The target is a cysteine hydrolase family protein from Bacillota, and the sequence shown may be just one domain of it.

Target sequence: MSKLLVVVDYQNDFVSGSLGFDGAEELEDPIKNRVLEYLSAGDDVVYTLDTHKDNYLQSNEGHNLPIEHCIIGTKGHELYGSIKDLLKEKKIIYKIYVWI

The binder is a nanobody, with this starting sequence: QVQLQESGGGLVQSGGSLRLSCAASRNSLPLNAWGWYRQAPGNQRELVASINYVGITFYVDSVKGRFTISRDIAENTVYLQMNSLNPEDTAVYYCKGRYANRAGELIYWGKGTQVTVSS

This is the structural model for those sequences.
């Protein structure tokens, strides 16, 4: 049985955008190395994308976390740095949250 | 405007512990992220630990396993628990607050609190 790596929500809004914090960018290389390790071993990798529409602040989540982030179509929604290119090239499966 | 107030600094023996707190002024803008920085005499201010609104943390290698950052959203306060202190941890510790939205970001700094670790 192969192993599965899940890269969770490594998006611009969680690194440098609205939910960003100092040092978040330091995870880029460890994540990249772990992805390459799993793929070289014949194991699987997937990733998730936190995804919202432009009415986020009126949603149930928006009332509880009143910080716009990961709005579809924005830079904040996209994967951060070199991880974006790596996962796209490898056709990695992902999850999308859509809120109304 | 946000004003940040640090507390909890002081003099402690090597191997001891301190807990720093940093509170934002009441009715201030809700912060998205917090950080603790430190500056020893003659050095640049350096990151120690940081945390975002959802609780994801980062620590520099020199403090991993000894320091713990946490926050209380309701009290608009961030904490730094410092254990196993050594003299090299002696510095002024500054709280950093970050507010960010689609239009940009605002950065706030506290006035600092002195931490002195004697051998």
């Amino acid at each position: 049985m192969s192993k599965l790596l899940v890269v969770v929500d490594y998006q611009n809004d969680f690194v440098s955008g609205s939910l960003g914090f100092d040092g978040a960018e330091e995870l880029e290389d460890p994540i990249k190395n772990r992805v390459l390790e799993y793929l070289s071993a014949g194991d699987d990798v997937v990733y998730t994308l936190d995804t919202h529409k432009d009415n986020y602040l009126q949603s149930n989540e928006g009332h509880n976390l009143p910080i716009e982030h990961c709005i579809i179509g924005t830079k904040g929604h996209e994967l951060y740095g070199s991880i974006k290119d790596l996962l796209k090239e490898k056709k990695i499966i992902y999850k999308i949250y859509v809120w109304i | 405007q946000v004003q940040l107030q640090e507390s909890g600094g002081g003099l402690v023996q090597s191997g001891g512990s301190l807990r720093l707190s940093c509170a934002a002024s009441r009715n201030s803008l809700p912060l998205n992220a917090w950080g603790w920085y430190r500056q020893a005499p003659g050095n640049q201010r350096e990151l120690v630990a940081s945390i975002n609104y959802v609780g994801i943390t980062f620590y520099v290698d020199s403090v991993k396993g000894r320091f713990t950052i946490s926050r209380d959203i309701a009290e608009n306060t961030v904490y730094l628990q410092m254990n196993s202190l050594n003299p090299e941890d002696t510095a002024v510790y500054y709280c950093k607050g970050r507010y960010a939205n689609r239009a940009g970001e605002l950065i706030y700094w506290g006035k600092g609190t002195q931490v002195t670790v004697s051998s």

Numbering runs sequentially along each chain rather than by an antibody scheme. The site has two parts: a glycine-rich target loop from G17 to G23, which carries F21 and D22 and is flanked by helical F14, S16 and E26, and a hydrophobic loop segment, L65, P66 and I67. All structures and outcomes here are a model's in silico predictions, not measurements.

At the start, the binder's Y37, L47, S50 and K96 gather around target D22, while its A33, N52 and I56 lie against F21. Binder R98 hydrogen-bonds to the glycine-rich backbone, and binder Y53 and V54 meet the hydrophobic segment. Each round is compared with the parent, the best design so far.

## Round 1: A33S/A100I

In terms of predicted binding, A33S/A100I improves on the parent and is carried forward. In CDR3, I100 rests against target S18, which alanine only grazed, while S33 in CDR1 has little contact with target G20 and F21. Binder N32 gains a hydrogen bond to the S18 backbone, and R98 loses its bond to G17. A closer fit around S18 may explain the gain, though neither substitution is tested alone.

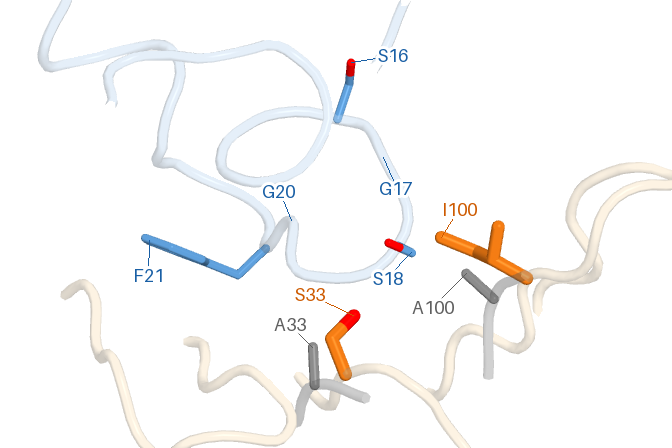
A33S and A100I near target S18, G20 and F21, with old side chains gray, new ones orange and target residues blue. Throughout, dashed lines are the polar contacts of just the one model drawn; the discussion ignores those that don't recur across predictions.

## Round 2: Y53I/V54I

The Y53I/V54I variant probably binds about as well as the parent, which stays. In CDR2, I53 keeps target I67 but gives up L65, which I54 covers as valine did. Aliphatic side chains seem adequate for this greasy patch, without adding anything.

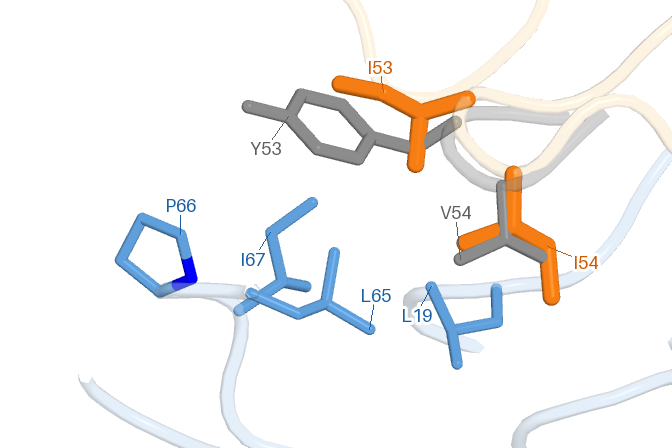
Y53I and V54I beside target L19, L65, P66 and I67.

## Round 3: N32I/N52Y/R102K

The predicted effect of N32I/N52Y/R102K is strongly unfavorable. The variant cannot be placed reliably, so only the old contacts guide us. Binder N32 and N52 hydrogen-bond to the backbone of target S18 and L19, and R102 pairs with target E68. Lysine keeps the charge, but isoleucine has no polar group and tyrosine is far bulkier than asparagine, making those two the likelier causes.

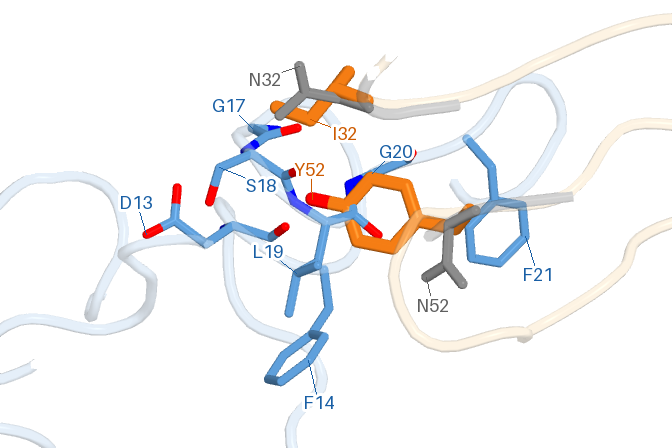
N32I and N52Y near target S18, L19 and F21, with the variant laid onto the parent's pose.

## Round 4: P30I/I56L

Judged against the parent, P30I/I56L has a firmer predicted hold, and it becomes the new parent. Where proline made no steady contact, I30 in CDR1 meets target I67. In CDR2, L56 keeps target F21 and also reaches F14. Both add hydrophobic contact, which plausibly outweighs binder I100 slipping off target S18.

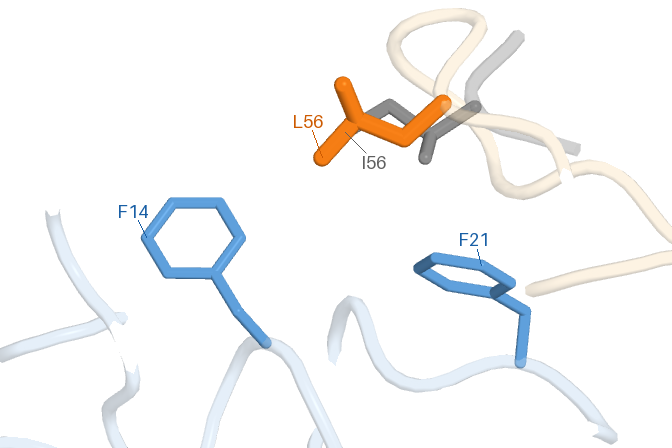
I56L beside target F14 and F21.

## Round 5: Y53R/V54A/L106E

For predicted binding, Y53R/V54A/L106E is neither a gain nor a loss, so the parent remains. Binder R53 keeps target L65 and I67, presumably through its aliphatic stem, but loses P66. The smaller A54 only brushes target L19 and L65, I30 leaves I67, and binder position 106 stays outside the interface. This edge of the site appears to tolerate thinner packing.

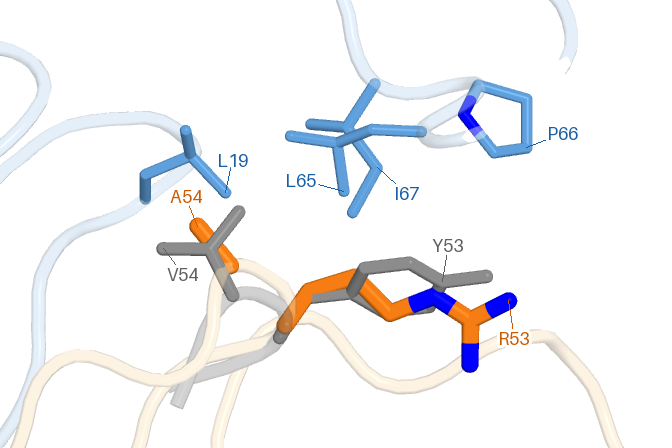
Y53R and V54A beside target L19, L65, P66 and I67.

## Round 6: S50R/V54I

The S50R/V54I variant is expected to bind far worse, and has no dependable pose. In the parent, the small S50 sits against target D22 and hydrogen-bonds to its backbone, while V54 touches target L19 and L65. Since V54I was tolerated in round 2, suspicion falls on arginine, whose charge suits D22 but whose length may not fit here.

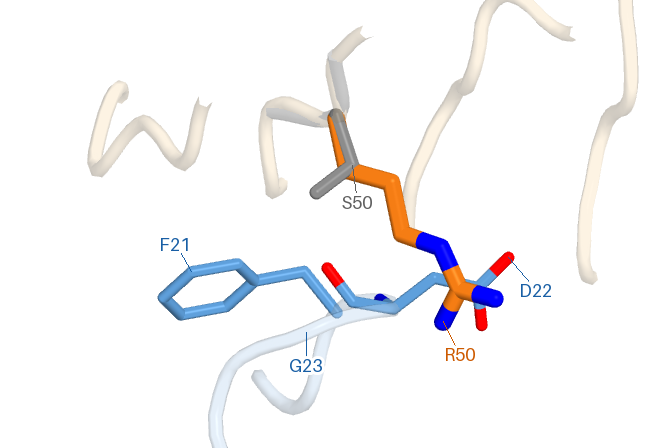
S50R near target F21, D22 and G23, with the variant laid onto the parent's pose.

## Round 7: N52Q/Y53F

The computed effect of N52Q/Y53F on binding is unfavorable. Binder F53 keeps all of tyrosine's partners. Q52 retains the hydrogen bond to the target L19 backbone but no longer nestles against that residue, and binder I30 loses target I67. The longer amide may shift the fit, although the missing tyrosine hydroxyl could also matter.

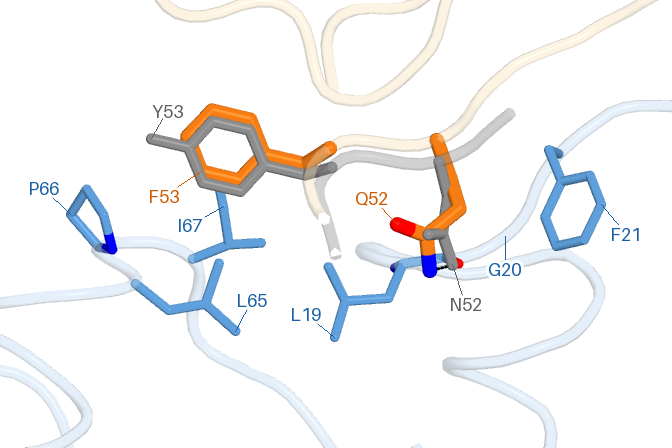
N52Q and Y53F among target L19, F21, L65, P66 and I67.

## Round 8: S33T/F58L/K96R

Relative to the parent, S33T/F58L/K96R has a much looser predicted hold. Binder T33 trades contact with target F21 for a hydrogen bond to the G20 backbone, L58 falls short of target E26, and R96 preserves the salt bridge to D22. Binder Y37 and R98 add contacts with D22, and I100 with G17, but I30 loses I67 and Y53 loses P66. The binder may be shifting away from the hydrophobic segment, though this mixed picture hardly explains so large a drop.

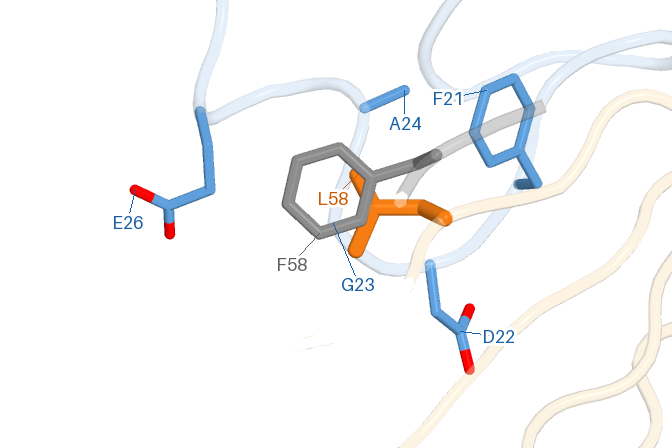
F58L near target F21, G23 and E26.

## Round 9: N32K/S33E

In predicted binding, N32K/S33E is a large step backward, with no trustworthy pose. The parent's N32 hydrogen-bonds to the target S18 backbone, and its S33 lies against F21. Long, charged replacements probably crowd this close approach, and glutamate may also be repelled by target D22.

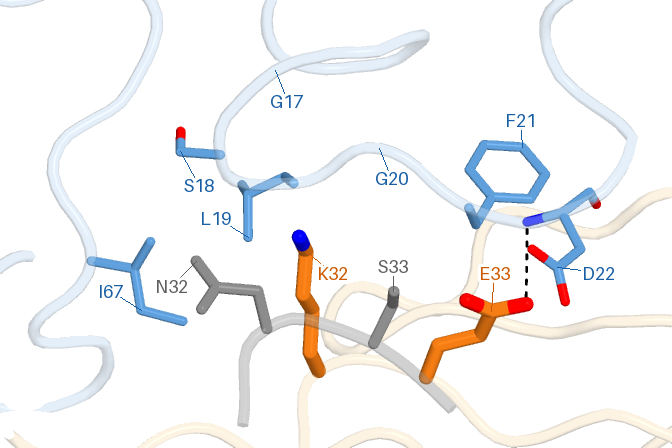
N32K and S33E near target S18, F21 and D22.

## Round 10: Y53H/R98N

The Y53H/R98N variant probably binds far worse. The smaller, more polar H53 keeps only target I67, which binder I30 loses. In CDR3, N98 lacks arginine's hydrogen bond to the target G20 backbone and merely skims D22. Both parts of the site lose contact together, which may account for the size of the fall.

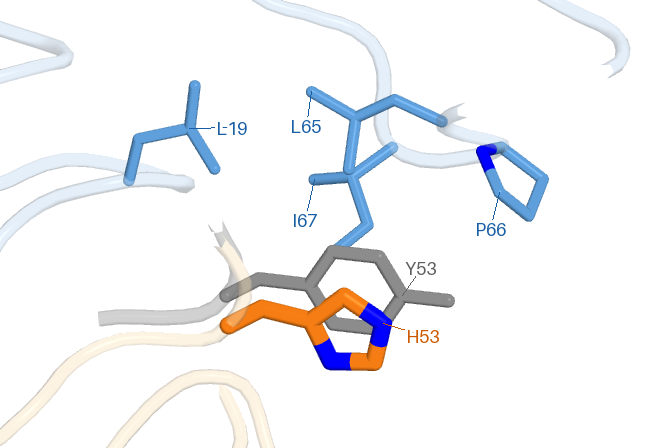
Y53H beside target L19, L65, P66 and I67.

## Round 11: S50N/V54W/F58A

The modelled effect of S50N/V54W/F58A is very unfavorable, and no convincing pose emerges. Asparagine enlarges the binder residue pressed against target D22, and tryptophan adds bulk where valine met L19 and L65. Alanine removes the ring that covered target F21, G23 and E26. Any of these could be responsible.

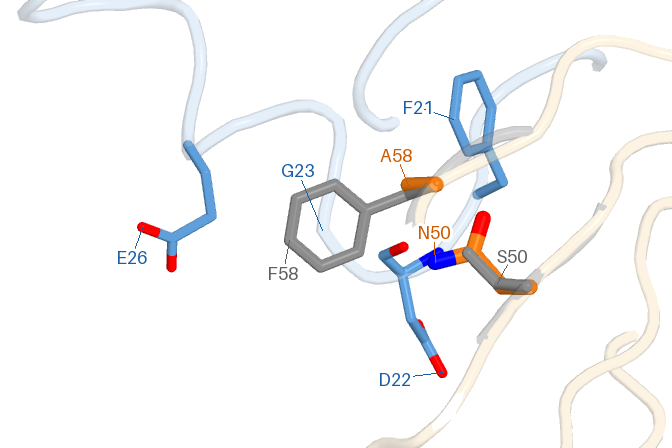
S50N and F58A near target F21, D22, G23 and E26, with the variant laid onto the parent's pose.

## Round 12: S50R/F58S

Compared with the parent, S50R/F58S has a looser predicted grip. Binder R50 lies against target F21 instead of pairing with D22, and S58 makes no steady contact. The hydrogen bonds from binder positions 37 and 50 to D22 vanish, as does L47's contact. Binder R98 picks up D22, I100 regains S18, and I30 moves from I67 to P66. Removing the ring at 58 may give arginine room it lacked in round 6, but the arrangement around D22 still suffers.

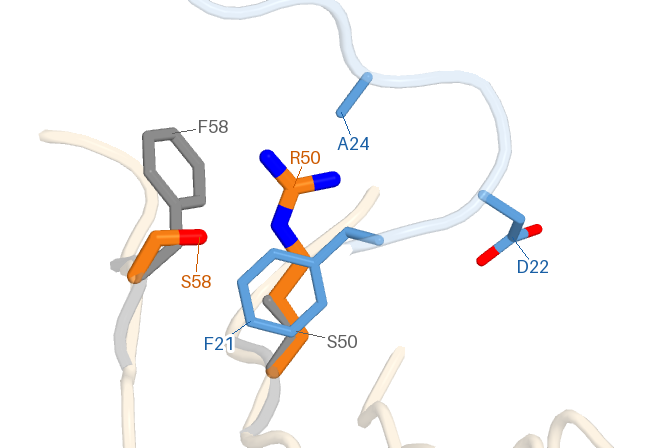
S50R and F58S near target F21 and D22, with the parent laid onto the new pose.

## Round 13: S28N/L31I/V54A

In terms of predicted binding, S28N/L31I/V54A is an improvement, and all three substitutions are kept. Binder positions 28 and 31 in CDR1 make no steady target contact before or after, and A54 retains target L65 while releasing L19. The contacts do not explain the gain, though a change in CDR1 shape is one possibility.

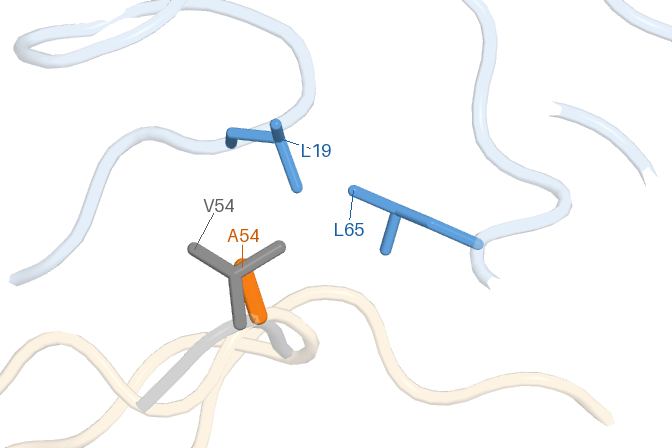
V54A beside target L19 and L65.

## Round 14: S33T/A54P/L56F

The S33T/A54P/L56F variant is expected to bind worse. Binder T33 stays on target F21 but lacks the hydrogen bond that this parent's serine makes to the G20 backbone. P54 adds contact with target L19 as binder N52 loses it, and F56 touches F21 as leucine did. A salt bridge gained between binder R102 and target E68 does not rescue the variant, so the fit along the glycine-rich loop may count for more.

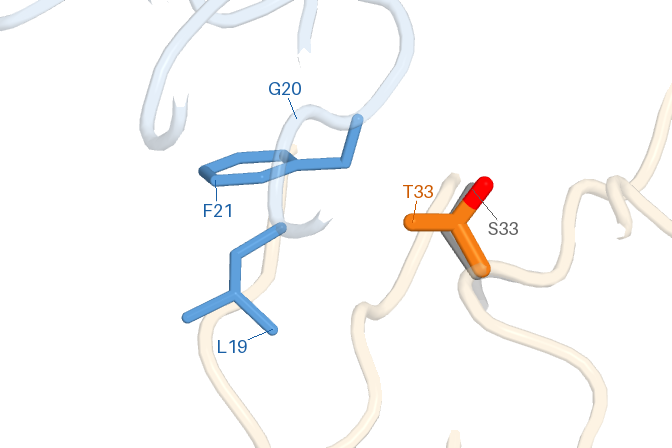
S33T beside target L19, G20 and F21.

## Round 15: I31L/Y53V

The predicted effect of I31L/Y53V is unfavorable. Binder V53 keeps target L65 and I67 but misses P66. The binder also loses I30's contact with I67, A54's with L65 and S33's hydrogen bond to G20. Thinner coverage may be the cause, but reverting position 31, which still makes no steady contact, could contribute indirectly.

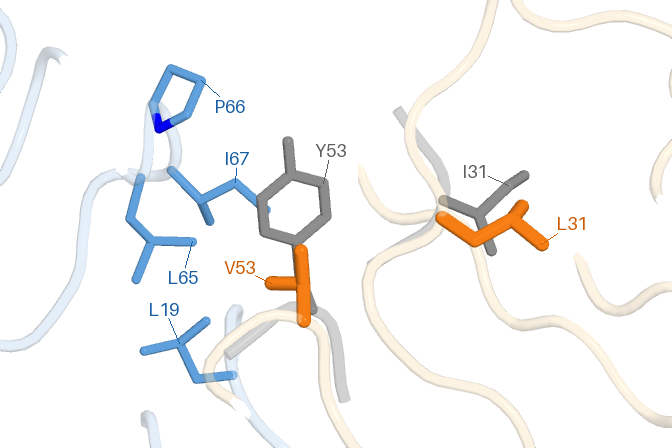
I31L and Y53V, shown with target L19, L65, P66 and I67.

## Round 16: L56I/T57S/R98Y

Set against the parent, L56I/T57S/R98Y has a weaker computed hold. Binder R98 hydrogen-bonds to the backbone of target S16, G17 and G20, whereas Y98 reaches only S16. I56 stays on target F21, S57 loses a marginal contact with it, and binder S33 leaves both G20 and F21. A single hydroxyl probably cannot replace arginine's spread of hydrogen-bond donors.

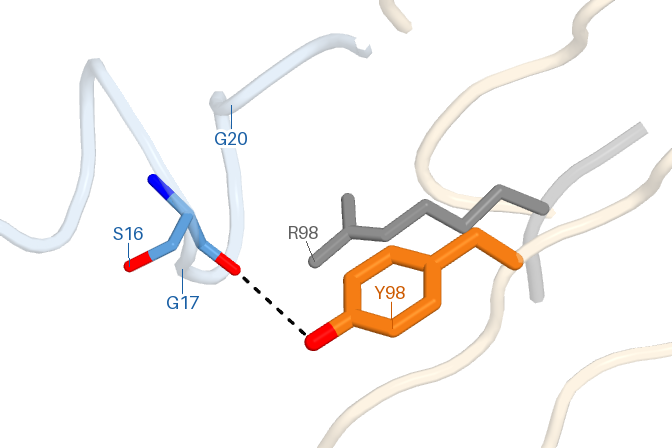
R98Y beside target S16, G17 and G20.

## Round 17: Y53L/T57G

For predicted binding, Y53L/T57G is a step backward. Binder L53 holds target L65 and I67 but not P66, and A54 loses L65. G57 skims target F21 as threonine did, but may make CDR2 more flexible. Losing P66 was tolerated in round 5, so that alone is an incomplete explanation.

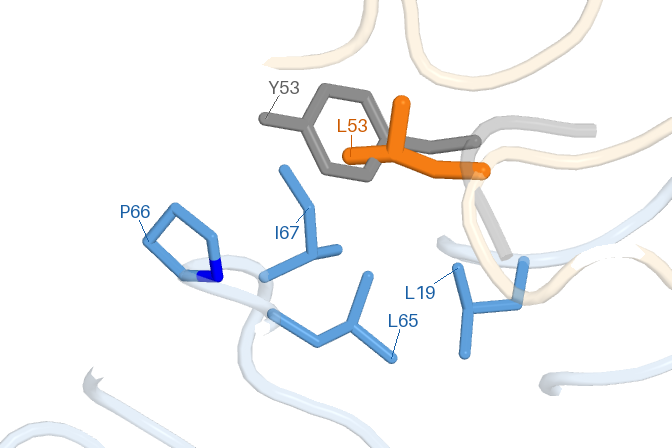
Y53L beside target L19, L65, P66 and I67.

## What this target wants

The best design comes from round 13 and carries S28N/P30I/L31I/A33S/V54A/I56L/A100I. It has a confidently modelled interface and is predicted to bind far better than the start.

Final sequence: QVQLQESGGGLVQSGGSLRLSCAASRNNLIINSWGWYRQAPGNQRELVASINYAGLTFYVDSVKGRFTISRDIAENTVYLQMNSLNPEDTAVYYCKGRYINRAGELIYWGKGTQVTVSS

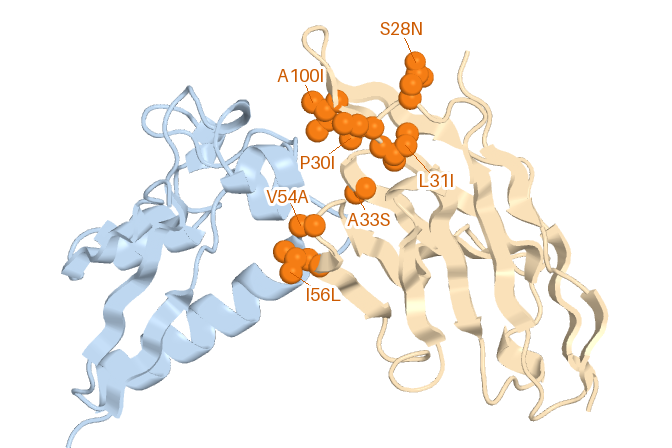
The final complex, with the target pale blue, the binder pale orange and side chains that differ from the start as orange spheres.

Because the substitutions come in groups, each positional preference is an inference. Along the target's glycine-rich loop, the predictions favor compact polar binder residues that hydrogen-bond to the backbone: N32 to S18, S33 to G20, N52 to L19 and S50 to D22. Binder R98 spans the backbone of S16, G17 and G20, while K96 and Y37 give D22 a salt bridge and a hydrogen bond, with L47 alongside.

On the nonpolar surfaces, they favor binder L56 and F58 against target F21, and I30, Y53 and A54 across target L65, P66 and I67. Positions 53 and 54 tolerate some variety, although no variant replacing Y53 comes out ahead.

The predictions argue against larger or charged side chains at binder positions 32, 33, 50 and 52, against shrinking F58, and against replacing R98. Every variant making one of those changes to the final design's residue is predicted to bind worse than its parent.